A phenylalanine near the N terminus of large ribosomal subunit protein uL23 marks the site considered here, a patch of hydrophobic side chains bordered by charged ones. An 89-residue minibinder faces this target with its third and fourth helices. All structures and changes in binding described here are computed predictions, not laboratory measurements.

Target sequence: MDAFDVIKTPIVSEKTMKLIEEENRLVFYVERKATKEDIKEAIKQLFNAEVAEVNTNITPKGQKKAYIKLKDEYNAGEVAASLGIY

Starting binder sequence: DPDLTEEEVEEATEELLEEIEEVIDSEESEAEKLAKVAKLLMKFLEKNGKKAALKAAKKVAKKVKSQKVVRALIKFHIYVRGLIEEENQ

In the starting model, binder residues K58, A61, I74 and H77 surround that phenylalanine, target F4, while binder K58 and K62 form salt bridges with target D5 and D2, respectively. Each candidate makes substitutions in the current lead, the best binder so far, which at first is the starting design.

## Candidate 1: positions 74, 75 and 78

True or false: with I74W/K75Q/I78V, the binder is predicted to bind less well than the starting design.

False; it is predicted to bind far better, and becomes the current lead. All three substitutions lie in helix 4. Where I74 touched target F4, L46 and F47, the larger W74 also reaches I7, P10, F28 and L83, and hydrogen bonds to the backbone of target I7. Q75 keeps the old lysine's contact with target L83 and adds a hydrogen bond to its backbone. V78 only grazes target K8 and T9, whereas I78 rested against T9, P10 and L83. Elsewhere, binder Q67 gains hydrogen bonds to the backbone of target Q45 and L46.

Tryptophan's broad ring and NH group make it a plausible source of the gain, but this candidate cannot separate the substitutions.

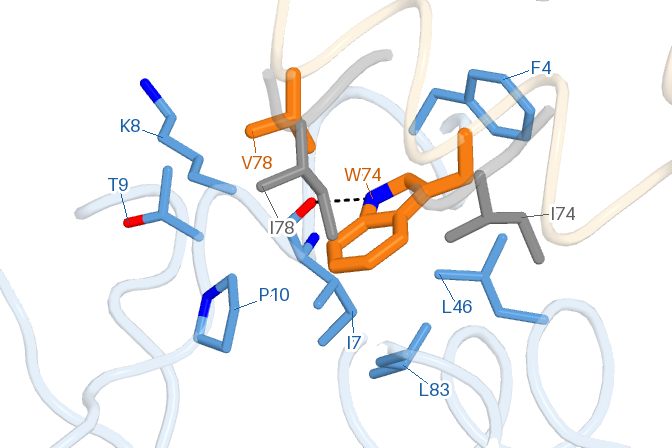
I74W and I78V near target F4, I7, P10, L46 and L83, with old side chains in gray, new ones in orange and target residues in blue. Dashes in these pictures mark polar contacts in a single prediction; a bond that most other predictions lack is treated as absent in the text.

## Candidate 2: position 81

How does R81K change affinity for the target?

It lowers the predicted affinity. In helix 4, R81 lies against target K8 and hydrogen bonds to its backbone. Lysine only brushes target F4 and K8, and binder W74 loses contact with target P10. Since the charge is unchanged, arginine's reach and hydrogen-bonding geometry are probably what matter.

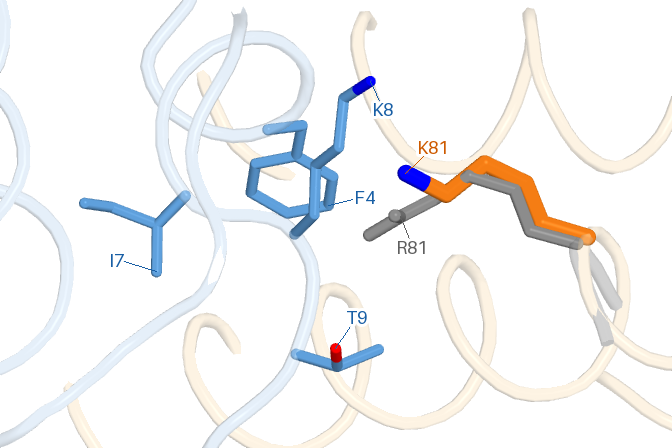
R81K beside target F4, I7, K8 and T9.

## Candidate 3: position 67

Estimate whether Q67N improves, impairs or maintains binding.

It is expected to maintain binding at about the same level, and the current lead stays. The shorter asparagine, in helix 4, still touches target N48 but gives up the hydrogen bonds to the backbone of target Q45 and L46. Those bonds apparently add little, perhaps because water can replace them.

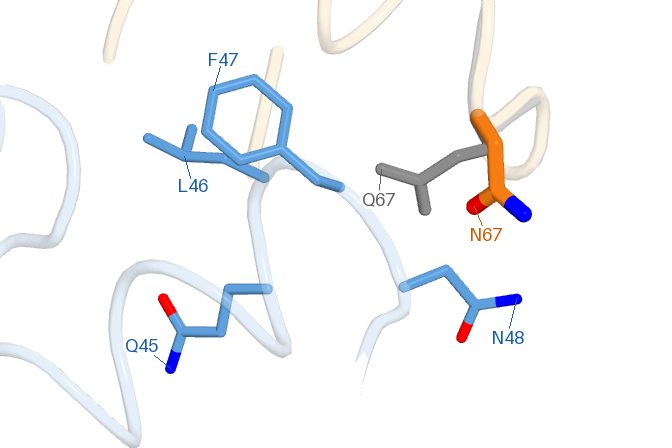
Q67N beside target Q45, L46, F47 and N48.

## Candidate 4: positions 57, 74 and 75

Does the A57Q/W74F/Q75I candidate retain less affinity than the current lead?

Yes, it is predicted to retain less. In helix 3, Q57 settles against target F4, which alanine hardly reached. F74 keeps most of tryptophan's contacts but loses target P10 and the hydrogen bond to I7. I75 still touches target L83 without bonding to its backbone. Binder Q67 also gains contact with target F47 and loses its bond to Q45. The missing backbone bonds may outweigh the added packing, though no single substitution can be blamed.

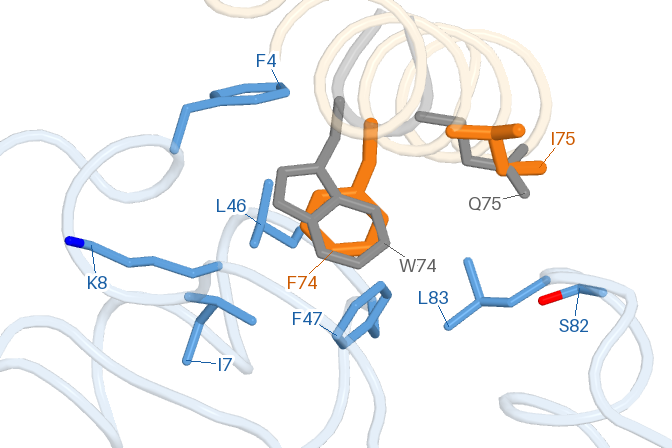
W74F and Q75I among target F4, I7, L46, F47 and L83.

## Candidate 5: position 67

Indicate whether Q67W raises, lowers or preserves binding.

It lowers computed binding. Like asparagine, tryptophan keeps the contact with target N48 and drops glutamine's backbone bonds. That loss was tolerated in Q67N, so bulk is the likelier cause: the ring may shift helix 4, consistent with binder W74 parting from target P10.

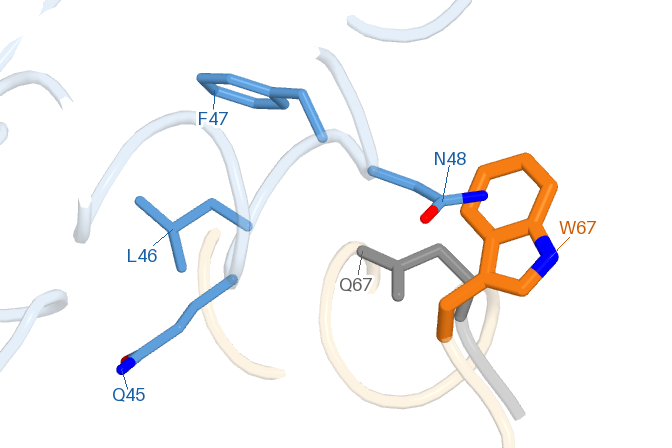
Q67W next to target Q45, L46, F47 and N48.

## Candidate 6: positions 58, 61 and 77

Should K58L/A61I/H77R be considered a downgrade from the current lead?

Yes, a large predicted downgrade, with no reliable bound arrangement. In the current lead, K58 and A61 of helix 3 and H77 of helix 4 all touch target F4. Leucine cannot keep the salt bridge to target D5, and the other substitutions may crowd F4, but their separate effects are unknown.

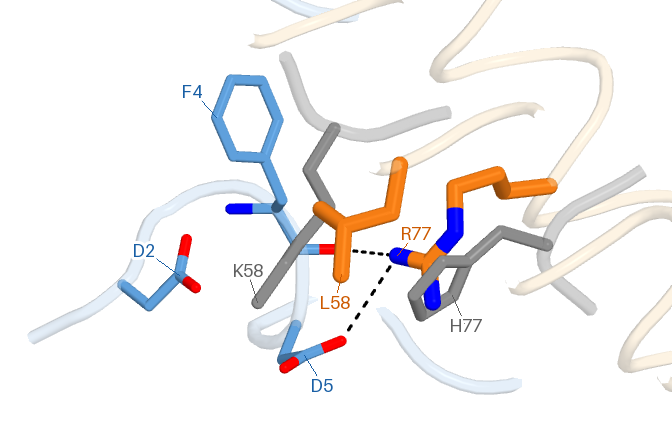
K58L and H77R near target D2, F4 and D5.

## Candidate 7: positions 62, 73 and 75

True or false: with K62I/L73R/Q75S, the binder is no longer expected to bind as well as the current lead.

True; predicted binding is far weaker, and the binder cannot be placed with confidence. Previously, K62 in helix 3 paired with target D2, while L73 and Q75 in helix 4 met target F4 and L83, respectively. Removing a salt bridge, putting a charge beside a hydrophobic ring and shortening a hydrogen-bonding side chain could each contribute.

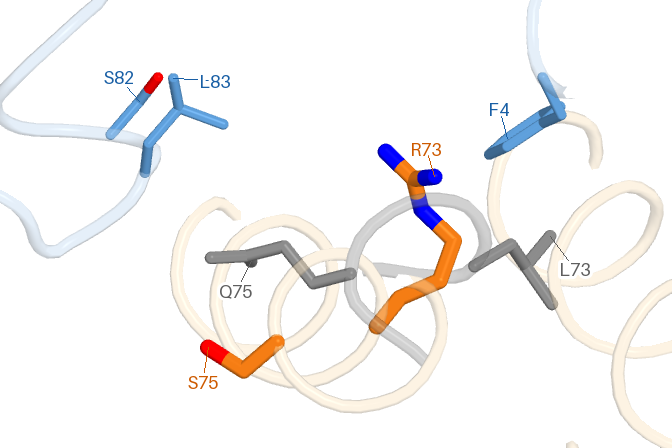
L73R and Q75S with target F4, S82 and L83.

## Candidate 8: position 73

What does L73V do to affinity for the target?

It reduces the modelled affinity. Valine touches target F4 just as leucine did, so the direct contacts do not explain the result. Binder W74 does lose target P10, suggesting that the shorter, beta-branched side chain subtly alters how helix 4 sits.

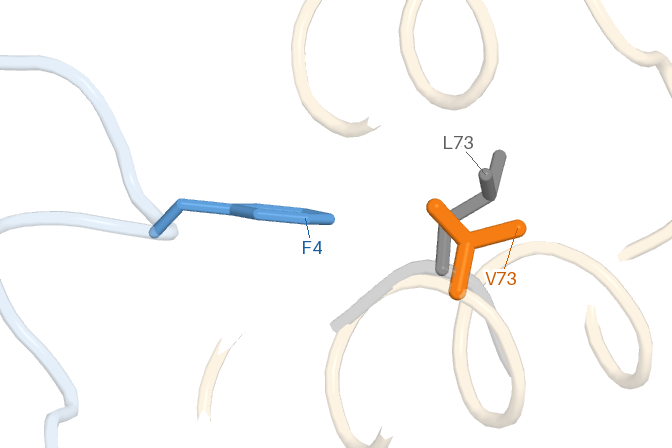
L73V beside target F4.

## Candidate 9: position 74

Is W74R likely to improve, impair or maintain binding?

It is predicted to impair binding severely, leaving no dependable model of the complex. Tryptophan lay among target F4, I7, P10, F28, L46, F47 and L83. Arginine can also donate hydrogen bonds, but burying its charge among these nonpolar side chains is probably too costly.

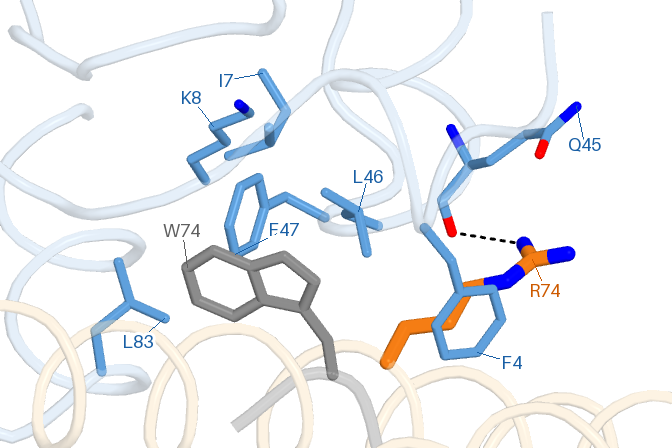
W74R among target F4, I7, L46, F47 and L83.

## Candidate 10: position 58

Does the K58S candidate hold less affinity than the current lead?

Yes, its computed affinity is lower. K58 lay against target D2 and F4 and paired with D5. Serine still touches F4 and hydrogen bonds to D2, and binder R71 gains packing against target S82. These contacts apparently do not make up for the lost salt bridge.

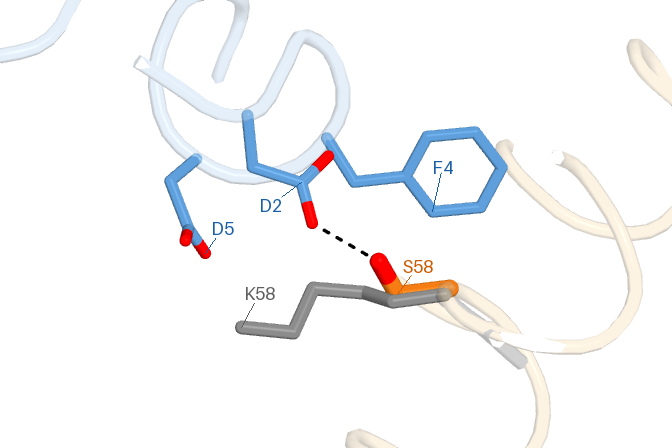
K58S beside target D2, F4 and D5.

## Candidate 11: position 58

Indicate whether K58A strengthens, weakens or preserves binding.

It greatly weakens predicted binding. Alanine keeps only the contact with target F4, and binder R81 now sits close to the like charge of target K8. Taken with K58S, this suggests that the target's acidic D2 and D5 are best met by a positive charge, with a hydrogen bond a partial substitute.

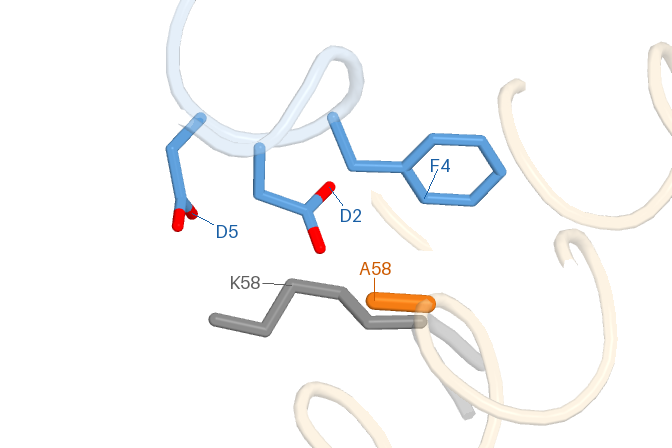
K58A next to target D2, F4 and D5.

## Candidate 12: positions 57, 58 and 74

We would like to know whether A57L/K58P/W74M is a downgrade from the current lead.

Yes, it is predicted to be a steep one, and no trustworthy pose emerges. A57 had only grazed target F4. Proline removes the charge that paired with target D5 and may distort helix 3, while methionine lacks tryptophan's broad ring and its donor for the backbone of target I7. The loss cannot be assigned to any one substitution.

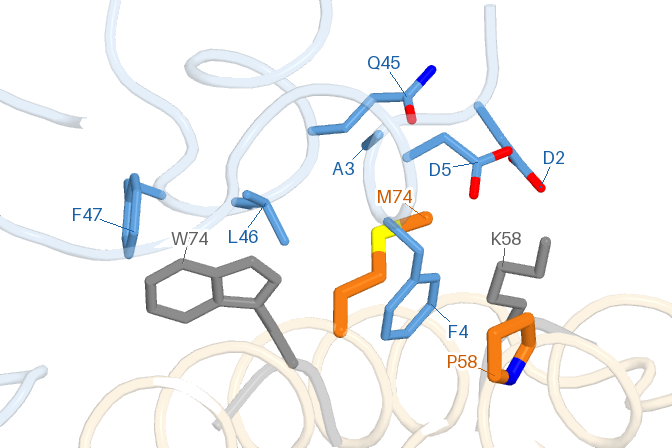
K58P and W74M near target D2, F4, D5, L46 and F47.

## Candidate 13: position 70

True or false: with V70F, modelled binding falls below that of the current lead.

True, it is modelled to bind less well. In helix 4, V70 only skimmed target F4, Q45 and L46, whereas phenylalanine presses against F4 and L46. However, binder R71 loses its hydrogen bonds to target S82 and the F47 backbone, and binder W74 loses target P10. The ring may act as a wedge, gaining contact at its neighbors' expense.

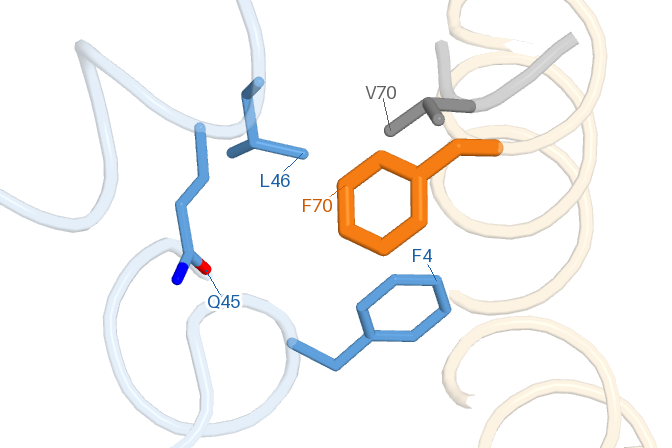
V70F beside target F4, Q45 and L46.

## Candidate 14: position 61

How does A61Y affect affinity for the target?

It raises the predicted affinity, and this candidate becomes the current lead. Alanine touched only target F4. Tyrosine extends from helix 3 across target F4 and D2, hydrogen bonding to D2 and to the backbone of target A3. A ring tipped with a hydroxyl seems well suited to this boundary between nonpolar and polar surface.

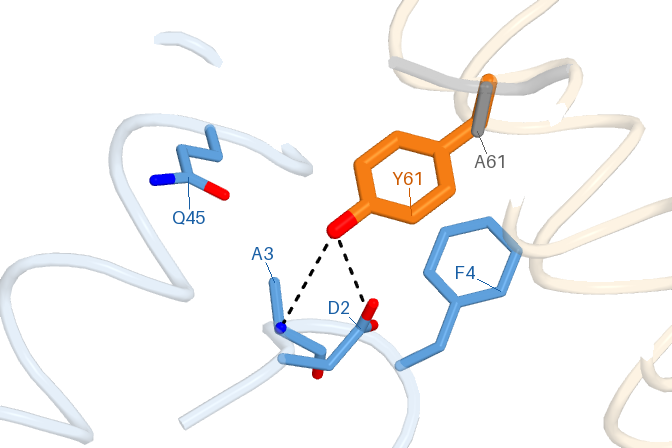
A61Y with target D2, A3, F4 and Q45.

## Candidate 15: position 71

Estimate whether R71T improves, impairs or maintains binding.

It improves computed binding and joins A61Y in the current lead. From helix 4, arginine touched target F47 and S82, hydrogen bonded to S82 and the F47 backbone, and formed a salt bridge with target E78. Threonine keeps the packing against F47 and bonds to the backbone of target L46. The contacts alone do not explain the gain, although a short side chain may cost less to hold in place than a long, flexible one.

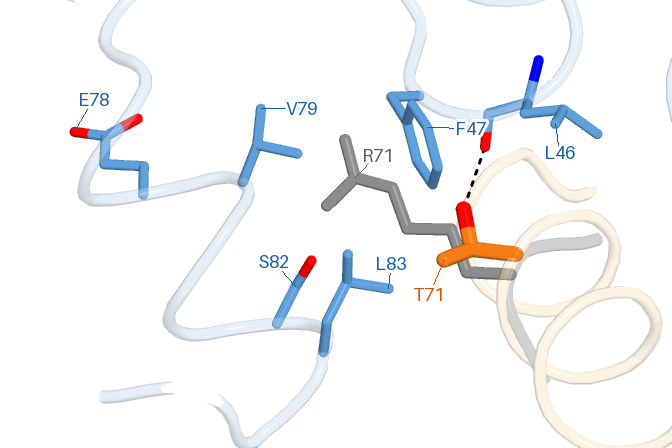
R71T near target L46, F47, E78 and S82.

## Candidate 16: position 81

Does the R81P candidate retain less affinity than the current lead?

Yes, it is predicted to retain far less, so the substitution is not kept. Arginine's packing and backbone bond with target K8 disappear, and proline makes no lasting contact in their place. Binder K58 also loses touch with target D2. Proline may additionally disrupt helix 4, which would explain why it fares worse than lysine did.

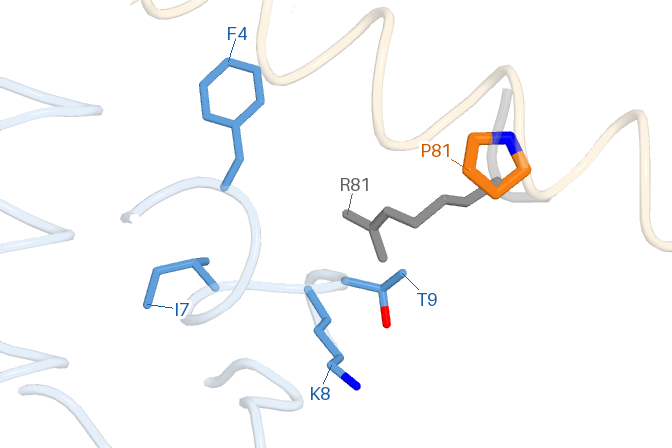
R81P beside target F4, I7, K8 and T9.

## What the predictions favor

The best design overall is candidate 15, which carries A61Y/R71T/I74W/K75Q/I78V and is predicted to bind far better than the start.

Its sequence: DPDLTEEEVEEATEELLEEIEEVIDSEESEAEKLAKVAKLLMKFLEKNGKKAALKAAKKVYKKVKSQKVVTALWQFHVYVRGLIEEENQ

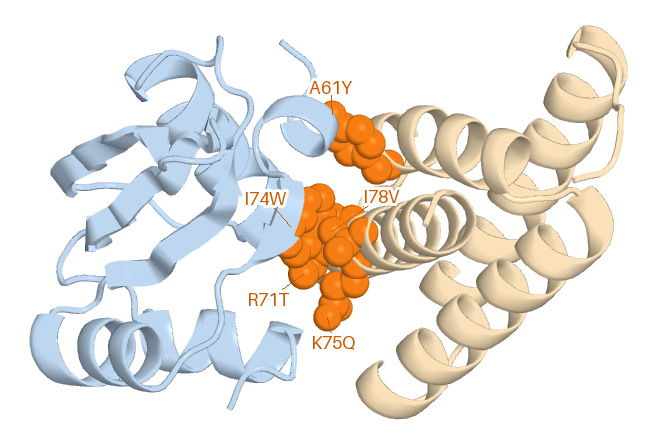
The whole final complex, with the target in pale blue, the binder in pale orange and side chains that differ from the start as orange spheres.

At the center of the interface, the predictions favor tryptophan at binder position 74, where it spans the target's hydrophobic patch and bonds to the I7 backbone. Around target F4, they favor leucine over valine at binder position 73, along with side chains that combine packing with a polar tip: lysine at 58 for target D5, and tyrosine at 61 for target D2 and A3. Along helix 4, they prefer a compact threonine at 71 and an arginine at 81 that reaches the backbone of target K8. Binder K62, Q75 and H77 also make contacts, though none is tested alone, and position 67 accepts either glutamine or asparagine.

The predictions disfavor arginine at binder position 74, short uncharged side chains at 58, bulky rings at 67 or 70, and lysine or especially proline at 81. Added bulk appears to help only where it leaves the neighboring contacts in place, particularly those of binder W74.